The target is an Rrf2 family transcriptional regulator from Macrococcus.

Target sequence: MNLEFNMAVHILSCLAKHPEDKFSSSELAAKICVNPAQLRRVLSKLNEHHYIESFNGKYGGYTANAGTIDVSLADLYLLFMEGRSTRRLFTGSTDNPCDISRSIKDVMVDYQRKEQEVIAAHYRSITVRDVLNDIVQEDYHEV

Starting minibinder: MSEEERERAEENAQIRRHFEKKLPRLLRELGKGPSPRVAKVIEYIRRRLAALRARERRFRARAQ

The predicted pose of the binder on its target:
């Protein structure tokens, strides 16, 4: 389970539900009950990919754009799995005298990549709009 | 012009400058290949800029 992926879905859902509203990072952190530092990192990635609008300065804050509600969960999943797919994050970089130990690392990296493709395929048909529709069963109040 | 109207004019100008900076970046991304999502955001930005510029003209008219 990737906390940043789940946080991204939550953020986009909140913004897309109130597309005319601008939220501060503190308002969003309160709504989703998360660490402000990690929230800022997720917001930065979402802004970099143009999933939201991020305004700096005195009138700063975050808002949805016209594409926010149609963002695919597959795109969000892949975005926040970036670090897990790199071989540089693999622990156990010490040389092992066993030839199997060196070969199995490359094989398992390939299996993990294929797993990510399967999970992304699962999410490809699910959008922020679909998430909001499923939430509608609960009474949501604008904070 | 009241203090509230001055603040609205300042916010309007900030938002306009934000989108003016962002639009060229998105146009370069669209030039790299088709993206319906990026095209949708570009059209959104263009509509926002038109509205922001119209409001800015109204603020200027009221200030004089």
């Amino acid at each position: 389970m990737n906390l940043e992926f789940n946080m991204a879905v939550h953020i986009l859902s909140c913004l897309a539900k109130h597309p005319e509203d601008k939220f501060s990072s503190s308002e969003l952190a309160a709504k989703i009950c998360v660490n402000p530092a990690q929230l800022r990192r997720v917001l930065s990635k979402l802004n970099e990919h143009h999933y939201i609008e991020s305004f700096n300065g005195k009138y700063g804050g975050y808002t949805a754009n016209a594409g926010t509600i149609d963002v695919s969960l597959a795109d969000l999943y892949l975005l926040f799995m970036e670090g897990r797919s790199t071989r540089r994050l693999f622990t156990g970089s010490t040389d092992n005298p066993c030839d199997i130990s060196r070969s199995i690392k490359d094989v398992m990296v390939d299996y993990q990549r294929k797993e990510q493709e399967v999970i992304a395929a699962h999410y490809r048909s699910i959008t922020v709009r679909d998430v909001l529709n499923d939430i509608v069963q609960e009474d949501y109040h604008e904070v | 012009m009241s203090e509230e109207e001055r603040e609205r004019a300042e916010e309007n100008a900030q938002i306009r400058r934000h989108f003016e900076k962002k639009l060229p970046r998105l146009l370069r991304e669209l030039g790299k290949g088709p993206s319906p999502r990026v095209a949708k955001v570009i059209e959104y930005i263009r509509r926002r800029l038109a509205a922001l510029r119209a409001r800015e003209r109204r603020f200027r008219a009221r200030a004089q």

All structures and binding effects described here were predicted computationally, and none was measured.

## Step 1: E11T/E29Q

In the starting binder, which served as the first template, E11 formed a salt bridge with target K22 and rested against Y59, while E29 only grazed target H50. Basically, E11T/E29Q pushed predicted binding sharply downward. No reliable binding pose emerged. Losing the salt bridge was a plausible cause, since threonine is short and uncharged, but neither mutation was tested alone.

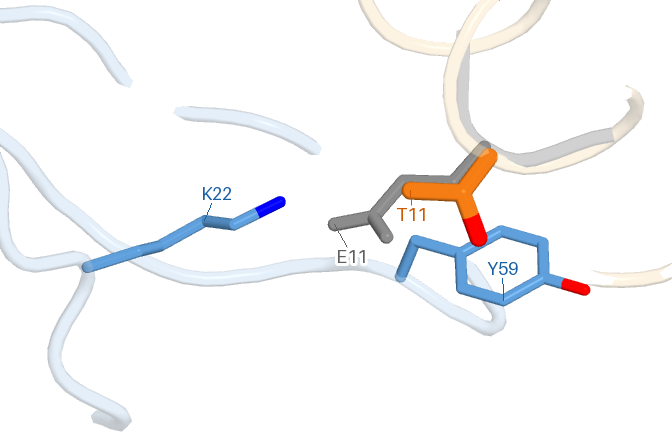
E11T laid onto the template's pose, with the old side chain in gray, the new one in orange, and target K22 and Y59 in blue. Dashes in these pictures mark polar contacts in a single prediction; the text follows the consensus of the predictions, so the two can differ.

## Step 2: E7L/Q14E/K40R/Y44L

On binder helix 1, E7 brushed target Y59, and Q14 lay against that ring while hydrogen-bonding to the target's N56 backbone. On helix 2, K40 paired with target D70 and touched A66, and Y44 covered target N65 and A66. The E7L/Q14E/K40R/Y44L variant was predicted to be a much weaker binder than the template. It could not be placed with confidence, leaving no contacts to show which mutation mattered.

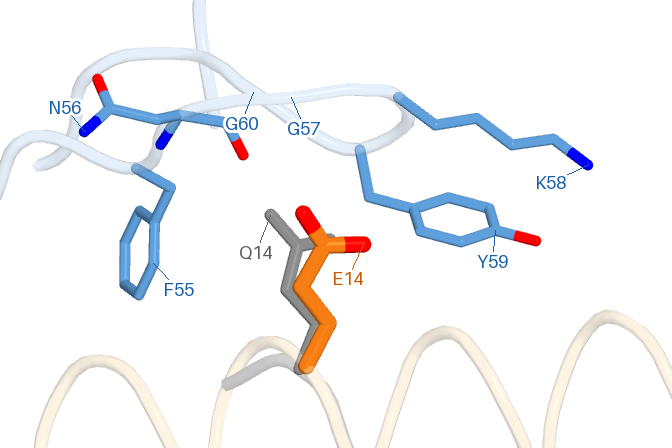
Q14E overlaid on the template's pose, near target N56, G57 and Y59.

## Step 3: Y44L

Here the tyrosine over target N65 and A66 was replaced on its own. The modelled outcome of Y44L was a less stable complex. Leucine retained only the A66 contact. Binder K22 also lost its hold on target H50 and the I52 backbone, and binder K40 lost its salt bridge to D70. A broad ring probably covered this loop better than a small branched side chain could.

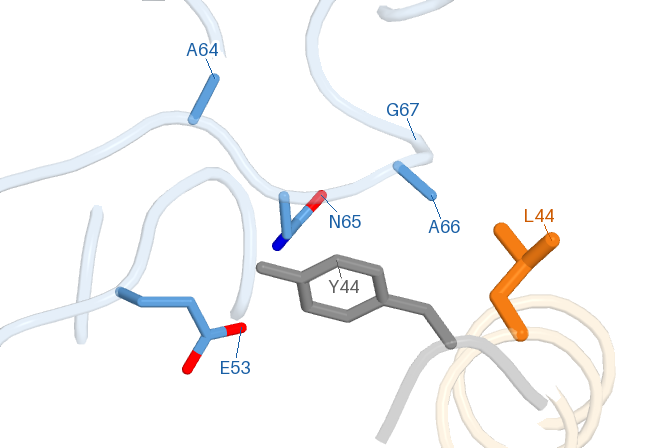
Y44L beside target E53, N65 and A66.

## Step 4: Q14E/K40N

Binder Q14 had contacted target Y59 and the N56 backbone, and K40 had engaged target A66 and D70. Relative to the template, Q14E/K40N made the predicted interaction stronger, and this variant became the new template.

E14 nestled against target G57 and Y59 and hydrogen-bonded to the Y59 backbone, whereas N40 made no lasting contact. Binder E29 and R37 gained contact with target H50, and Y44 with target E53, although binder H18 and K22 each lost a hydrogen bond. A carboxylate is a good acceptor for a loop's backbone NH groups, so E14 may have outweighed the lost salt bridge, but the two mutations were not separated.

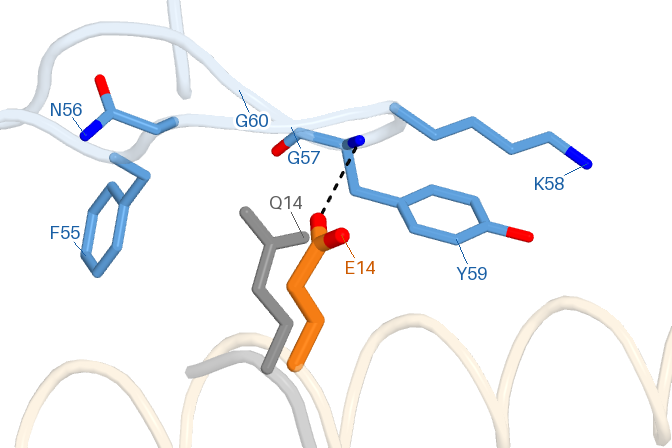
Q14E at the target loop that includes N56, G57 and Y59.

## Step 5: R37V/Y44M

Binder R37 lay along target H50 and Y51 and formed a salt bridge with D75, while Y44 touched target E53, N65 and A66. In short, R37V/Y44M drove computed binding far down. The model found no dependable pose. Shortening one side chain and removing the other's ring may have loosened helix 2 at two points at once.

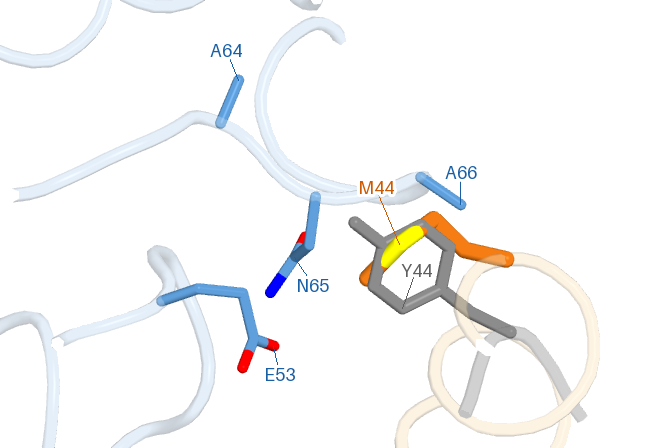
Y44M with target E53, N65 and A66.

## Step 6: E14L/V41H

Binder E14 held the target loop at G57 and Y59, and V41 sat just within reach of target H50, E53 and N65. The E14L/V41H variant was expected to bind far more weakly than the template. Its placement was uncertain. A leucine side chain cannot accept a hydrogen bond, and histidine might have crowded the space around position 41, so either could have been responsible.

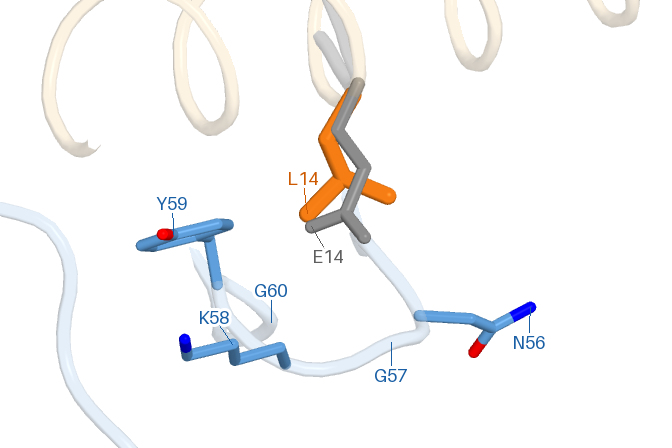
E14L superimposed on the template's pose, near target G57 and Y59.

## Step 7: H18E

Binder H18, on helix 1, leaned on F55 in a target strand. The predicted result of H18E was a severely destabilized complex. No convincing pose remained. Glutamate removed a ring-to-ring contact and would have put negative charge near target E53, and both effects could have contributed.

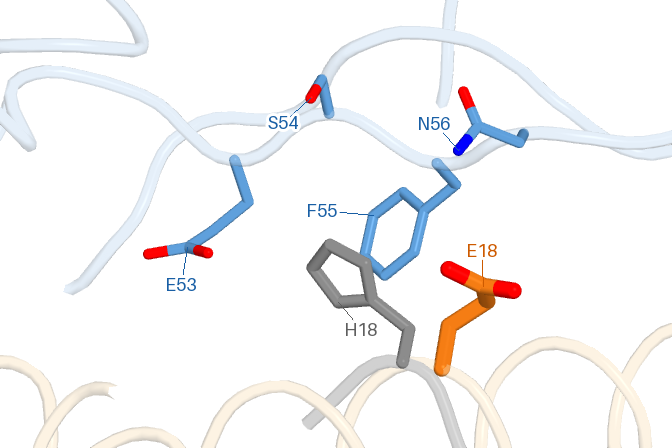
H18E next to target E53 and F55.

## Step 8: Y44W

The template's Y44 spanned target E53, N65 and A66. Compared with the template, Y44W strengthened the modelled interaction, and it was carried forward. Tryptophan touched the same three residues, so new partners did not explain the gain. Its larger ring probably covered the patch more fully, which would also fit the poorer showing of leucine in step 3.

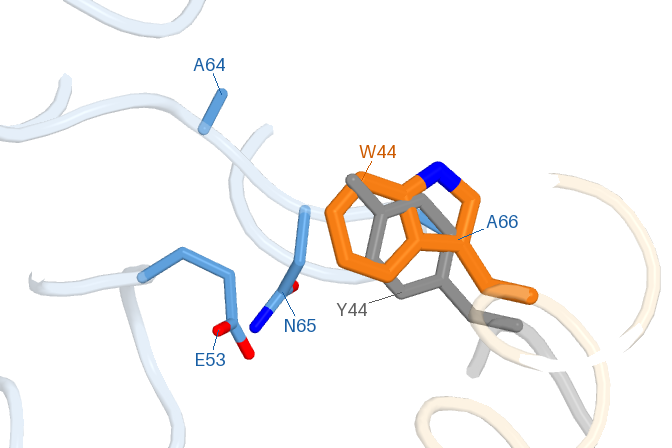
Y44W with target E53, A64, N65 and A66.

## Step 9: E4A/R37H

Binder E4 had no persistent partner on the target, and R37 rested on target H50 and Y51. Essentially, E4A/R37H moved predicted binding nowhere, so the template stayed. H37 kept both contacts, reached target G67 and hydrogen-bonded to the H50 backbone, while binder L26 settled against H50. Histidine seemed a workable substitute, but the contacts did not explain why these additions brought no gain.

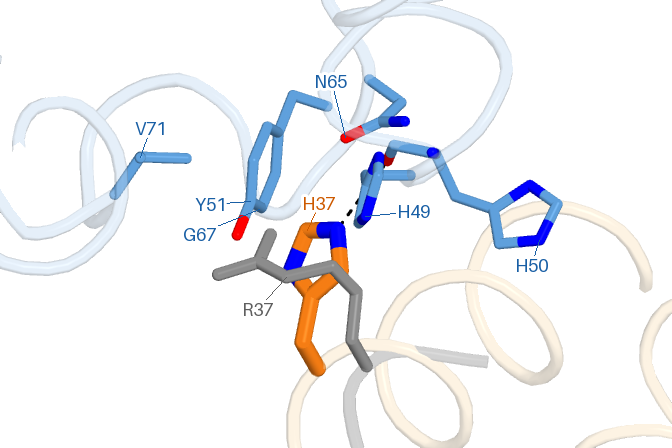
R37H among target H50, Y51 and G67.

## Step 10: E10K/L26I

Binder E10 both touched and hydrogen-bonded to target Y59, while L26 skimmed target H50. The E10K/L26I variant came out as a weaker predicted binder than the template. K10 stayed against Y59 without the hydrogen bond, and binder E14 lost its bond to the Y59 backbone. I26 made fuller contact with H50, and a few contacts appeared elsewhere, but these apparently could not make up for the polar interactions lost at Y59.

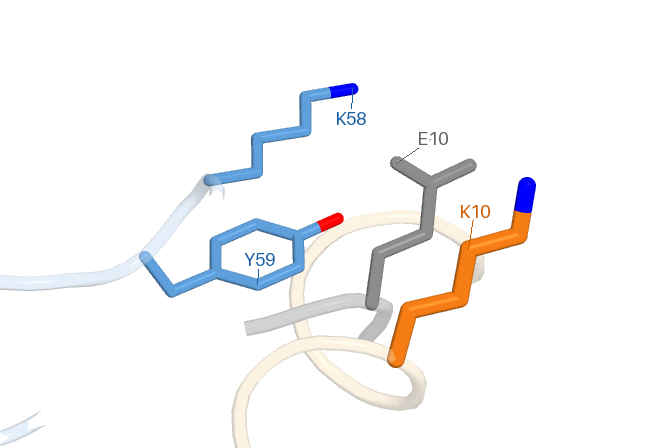
E10K beside target K58 and Y59.

## Step 11: E7L/E14N/K22P/W44Y

In the template, E7 lightly touched target K58 and Y59, E14 gripped the same loop, binder K22 paired with target E53, and W44 covered target E53, N65 and A66. Basically, E7L/E14N/K22P/W44Y sent expected binding steeply downward. There was no trustworthy pose to inspect. Proline was a natural suspect, because it removes the charge and tends to break helices, but the variant also altered E14 and undid step 8.

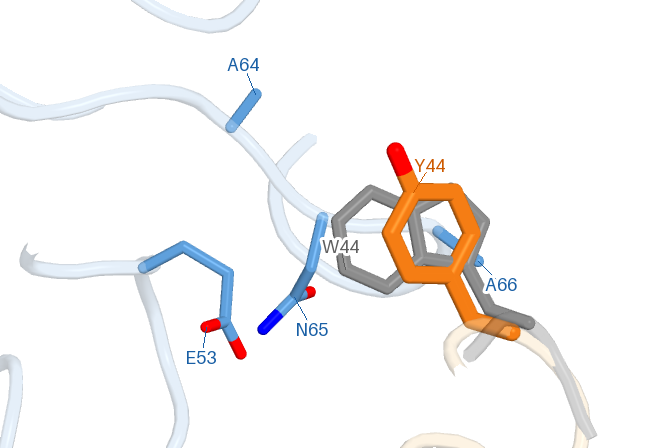
W44Y laid onto the template's pose, by target E53, N65 and A66.

## Step 12: F19M

Binder F19 sat across E53 and F55 on the target strand. The computed effect of F19M was to destabilize the complex. Methionine kept F55 but lost E53, and new contacts made by binder E14, I15 and H18 did not compensate. A flat, rigid ring likely fitted the strand's surface better than a flexible chain.

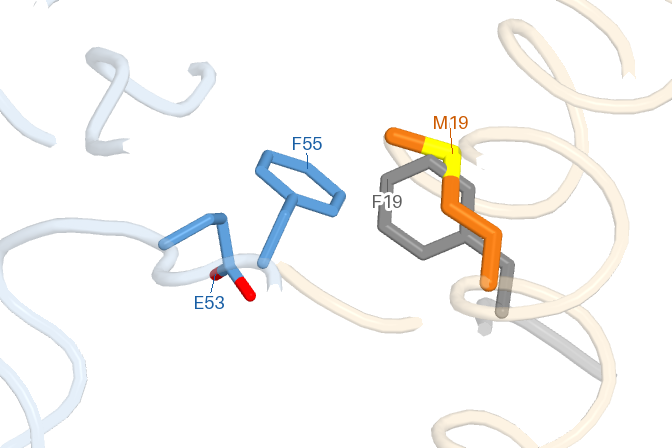
F19M with target E53 and F55.

## Step 13: E7V/E10W/E11L/H18A

Binder E7, E10 and E11 clustered around target Y59, with E10 hydrogen-bonded to it and E11 also paired with target K22. H18 rested on target F55. Overall, E7V/E10W/E11L/H18A pushed predicted binding a long way down. The binder had no well-defined position. Hydrophobic residues would have given up the polar bonds here, and alanine the ring contact, though the individual costs remained unknown.

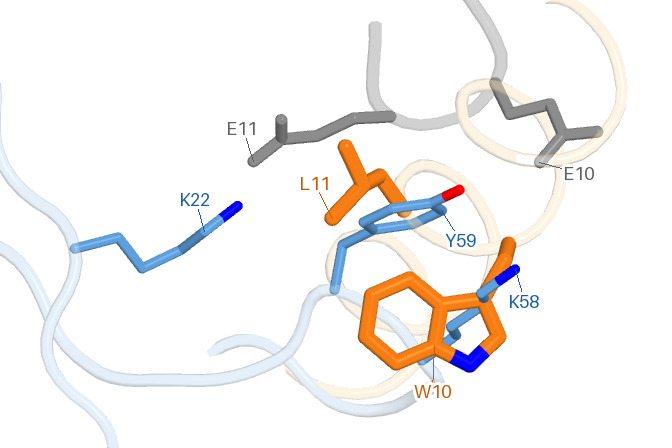
E11L and E10W overlaid on the template's pose, with target K22, K58 and Y59.

## Step 14: E29R/R37E

These mutations reversed two binder charges. E29 had touched and hydrogen-bonded to target H50, and R37 had lain against target H50 and Y51. The E29R/R37E variant was a far weaker binder than the template in the prediction.

Neither new residue kept a stable contact, and the pose shifted. Despite some new contacts, binder E14 lost its bond to the Y59 backbone, F19 left target F55, and W44 left target E53. This suggested that the contacts around H50 helped keep the whole binder aligned.

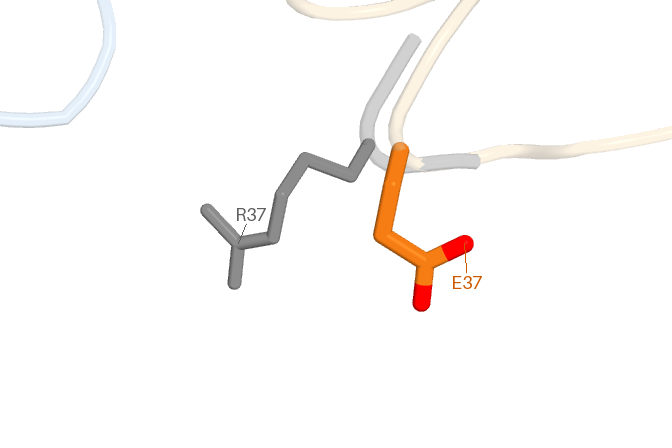
R37E with the old binder laid onto the new pose and no target residue near enough to draw.

## Step 15: E7D/E11Q/G31A/R37L

Binder E7 grazed target K58 and Y59, and G31 had no regular contact. E11 engaged target K22 and Y59, and R37 touched target H50 and Y51. The modelled outcome of E7D/E11Q/G31A/R37L was a much less stable complex.

D7 and A31 remained peripheral. Q11 kept Y59 but lost the salt bridge, L37 kept only Y51, and binder E14 lost its backbone hydrogen bond. As in step 1, neutralizing position 11 accompanied a large drop, although other mutations again shared the suspicion.

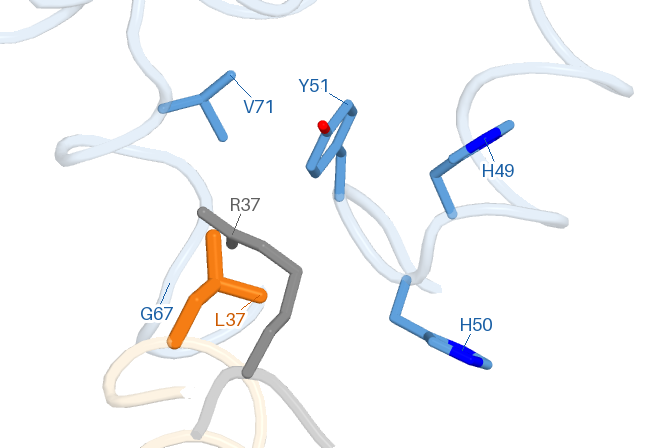
R37L near target H50 and Y51.

## Step 16: R37H/N40K/R48K/A51I

Of these four helix 2 residues, only R37 had a consistent hold on the target, at H50 and Y51. Relative to the template, R37H/N40K/R48K/A51I made the computed interaction stronger, and all four mutations entered the template.

H37 fitted against target H50, Y51 and G67 and bonded to the H50 backbone. The restored K40 touched target A66 and paired with D70, K48 formed a salt bridge with target E20, and I51 found no steady partner. Binder L26 and V41 also closed onto target H50 and N65, respectively. Since R37H had brought no gain alongside E4A, the two salt bridges were a plausible source of the improvement, though neither was isolated.

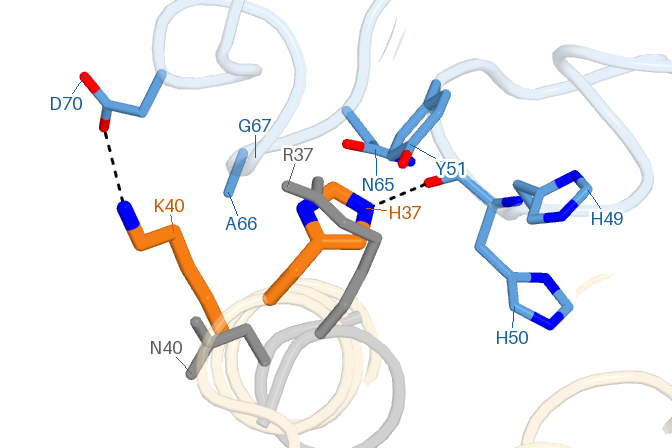
R37H and N40K with target H50, Y51, A66, G67 and D70.

## Step 17: E29T/H37F

Binder E29 hydrogen-bonded to target H50, and H37 bonded to that residue's backbone while touching Y51 and G67. In effect, E29T/H37F left predicted binding where it was, and the template was kept. T29 only brushed H50, and both hydrogen bonds disappeared, but F37 retained histidine's packing partners and added target V71. Extra nonpolar contact may have offset the polar losses.

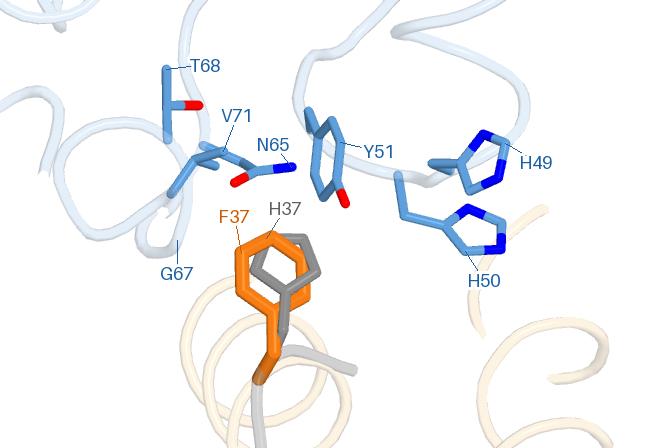
H37F among target H50, Y51, G67 and V71.

## Step 18: K32R

Binder K32 made no sustained contact with the target. The K32R variant was about equal to the template in predicted binding and was not adopted. Arginine found no partner either, as might be expected for a swap that preserved charge outside the interface.

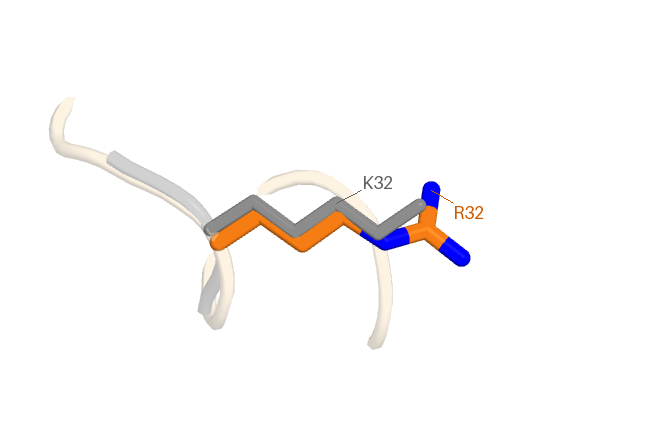
K32R, with no target residue close enough to show.

## The final design and what the predictions favored

The best design was the template from step 16, predicted to bind far better than the start and modelled with a confident interface. It carried Q14E/R37H/Y44W/R48K/A51I, with position 40 back at its original lysine.

Final sequence: MSEEERERAEENAEIRRHFEKKLPRLLRELGKGPSPHVAKVIEWIRRKLAILRARERRFRARAQ

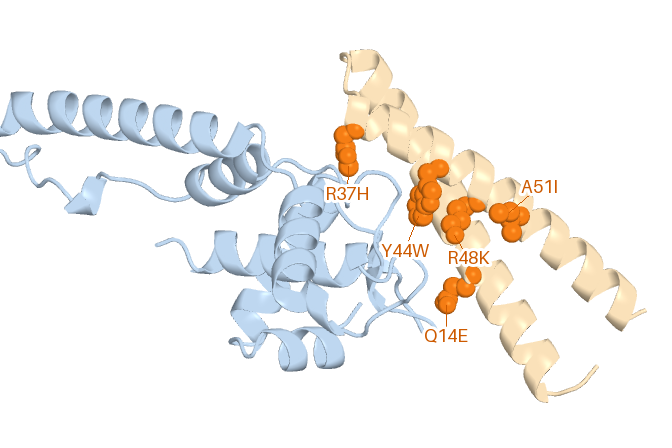
The final complex, with the target in pale blue, the binder in pale orange, and side chains that differ from the start as orange spheres.

On binder helix 1, the predictions favored glutamates at 10, 11 and 14, which respectively hydrogen-bonded to target Y59, paired with target K22 and bonded to the Y59 backbone. Further along, they favored the rings of H18 and F19 against target F55 and E53, each supported by a single mutation. Binder I15 added nonpolar contact with F55, binder K22 supplied a positive charge for E53, and L26 and E29 met target H50.

On helix 2, the clearest preference was a large aromatic at 44, ideally tryptophan, over target E53, N65 and A66, with the small V41 nearby. Position 37 accommodated arginine, histidine or phenylalanine, all of which offer a flat group to target H50 and Y51. Lysines at 40 and 48 complemented target D70 and E20 in the best design.

The predictions argued against glutamate at 18 and against trading the rings at 19 or 44 for aliphatic chains. With less certainty, because those mutations came in groups, they also disfavored stripping the acidic cluster, putting proline at 22 or histidine at 41, and placing valine, leucine or glutamate at 37.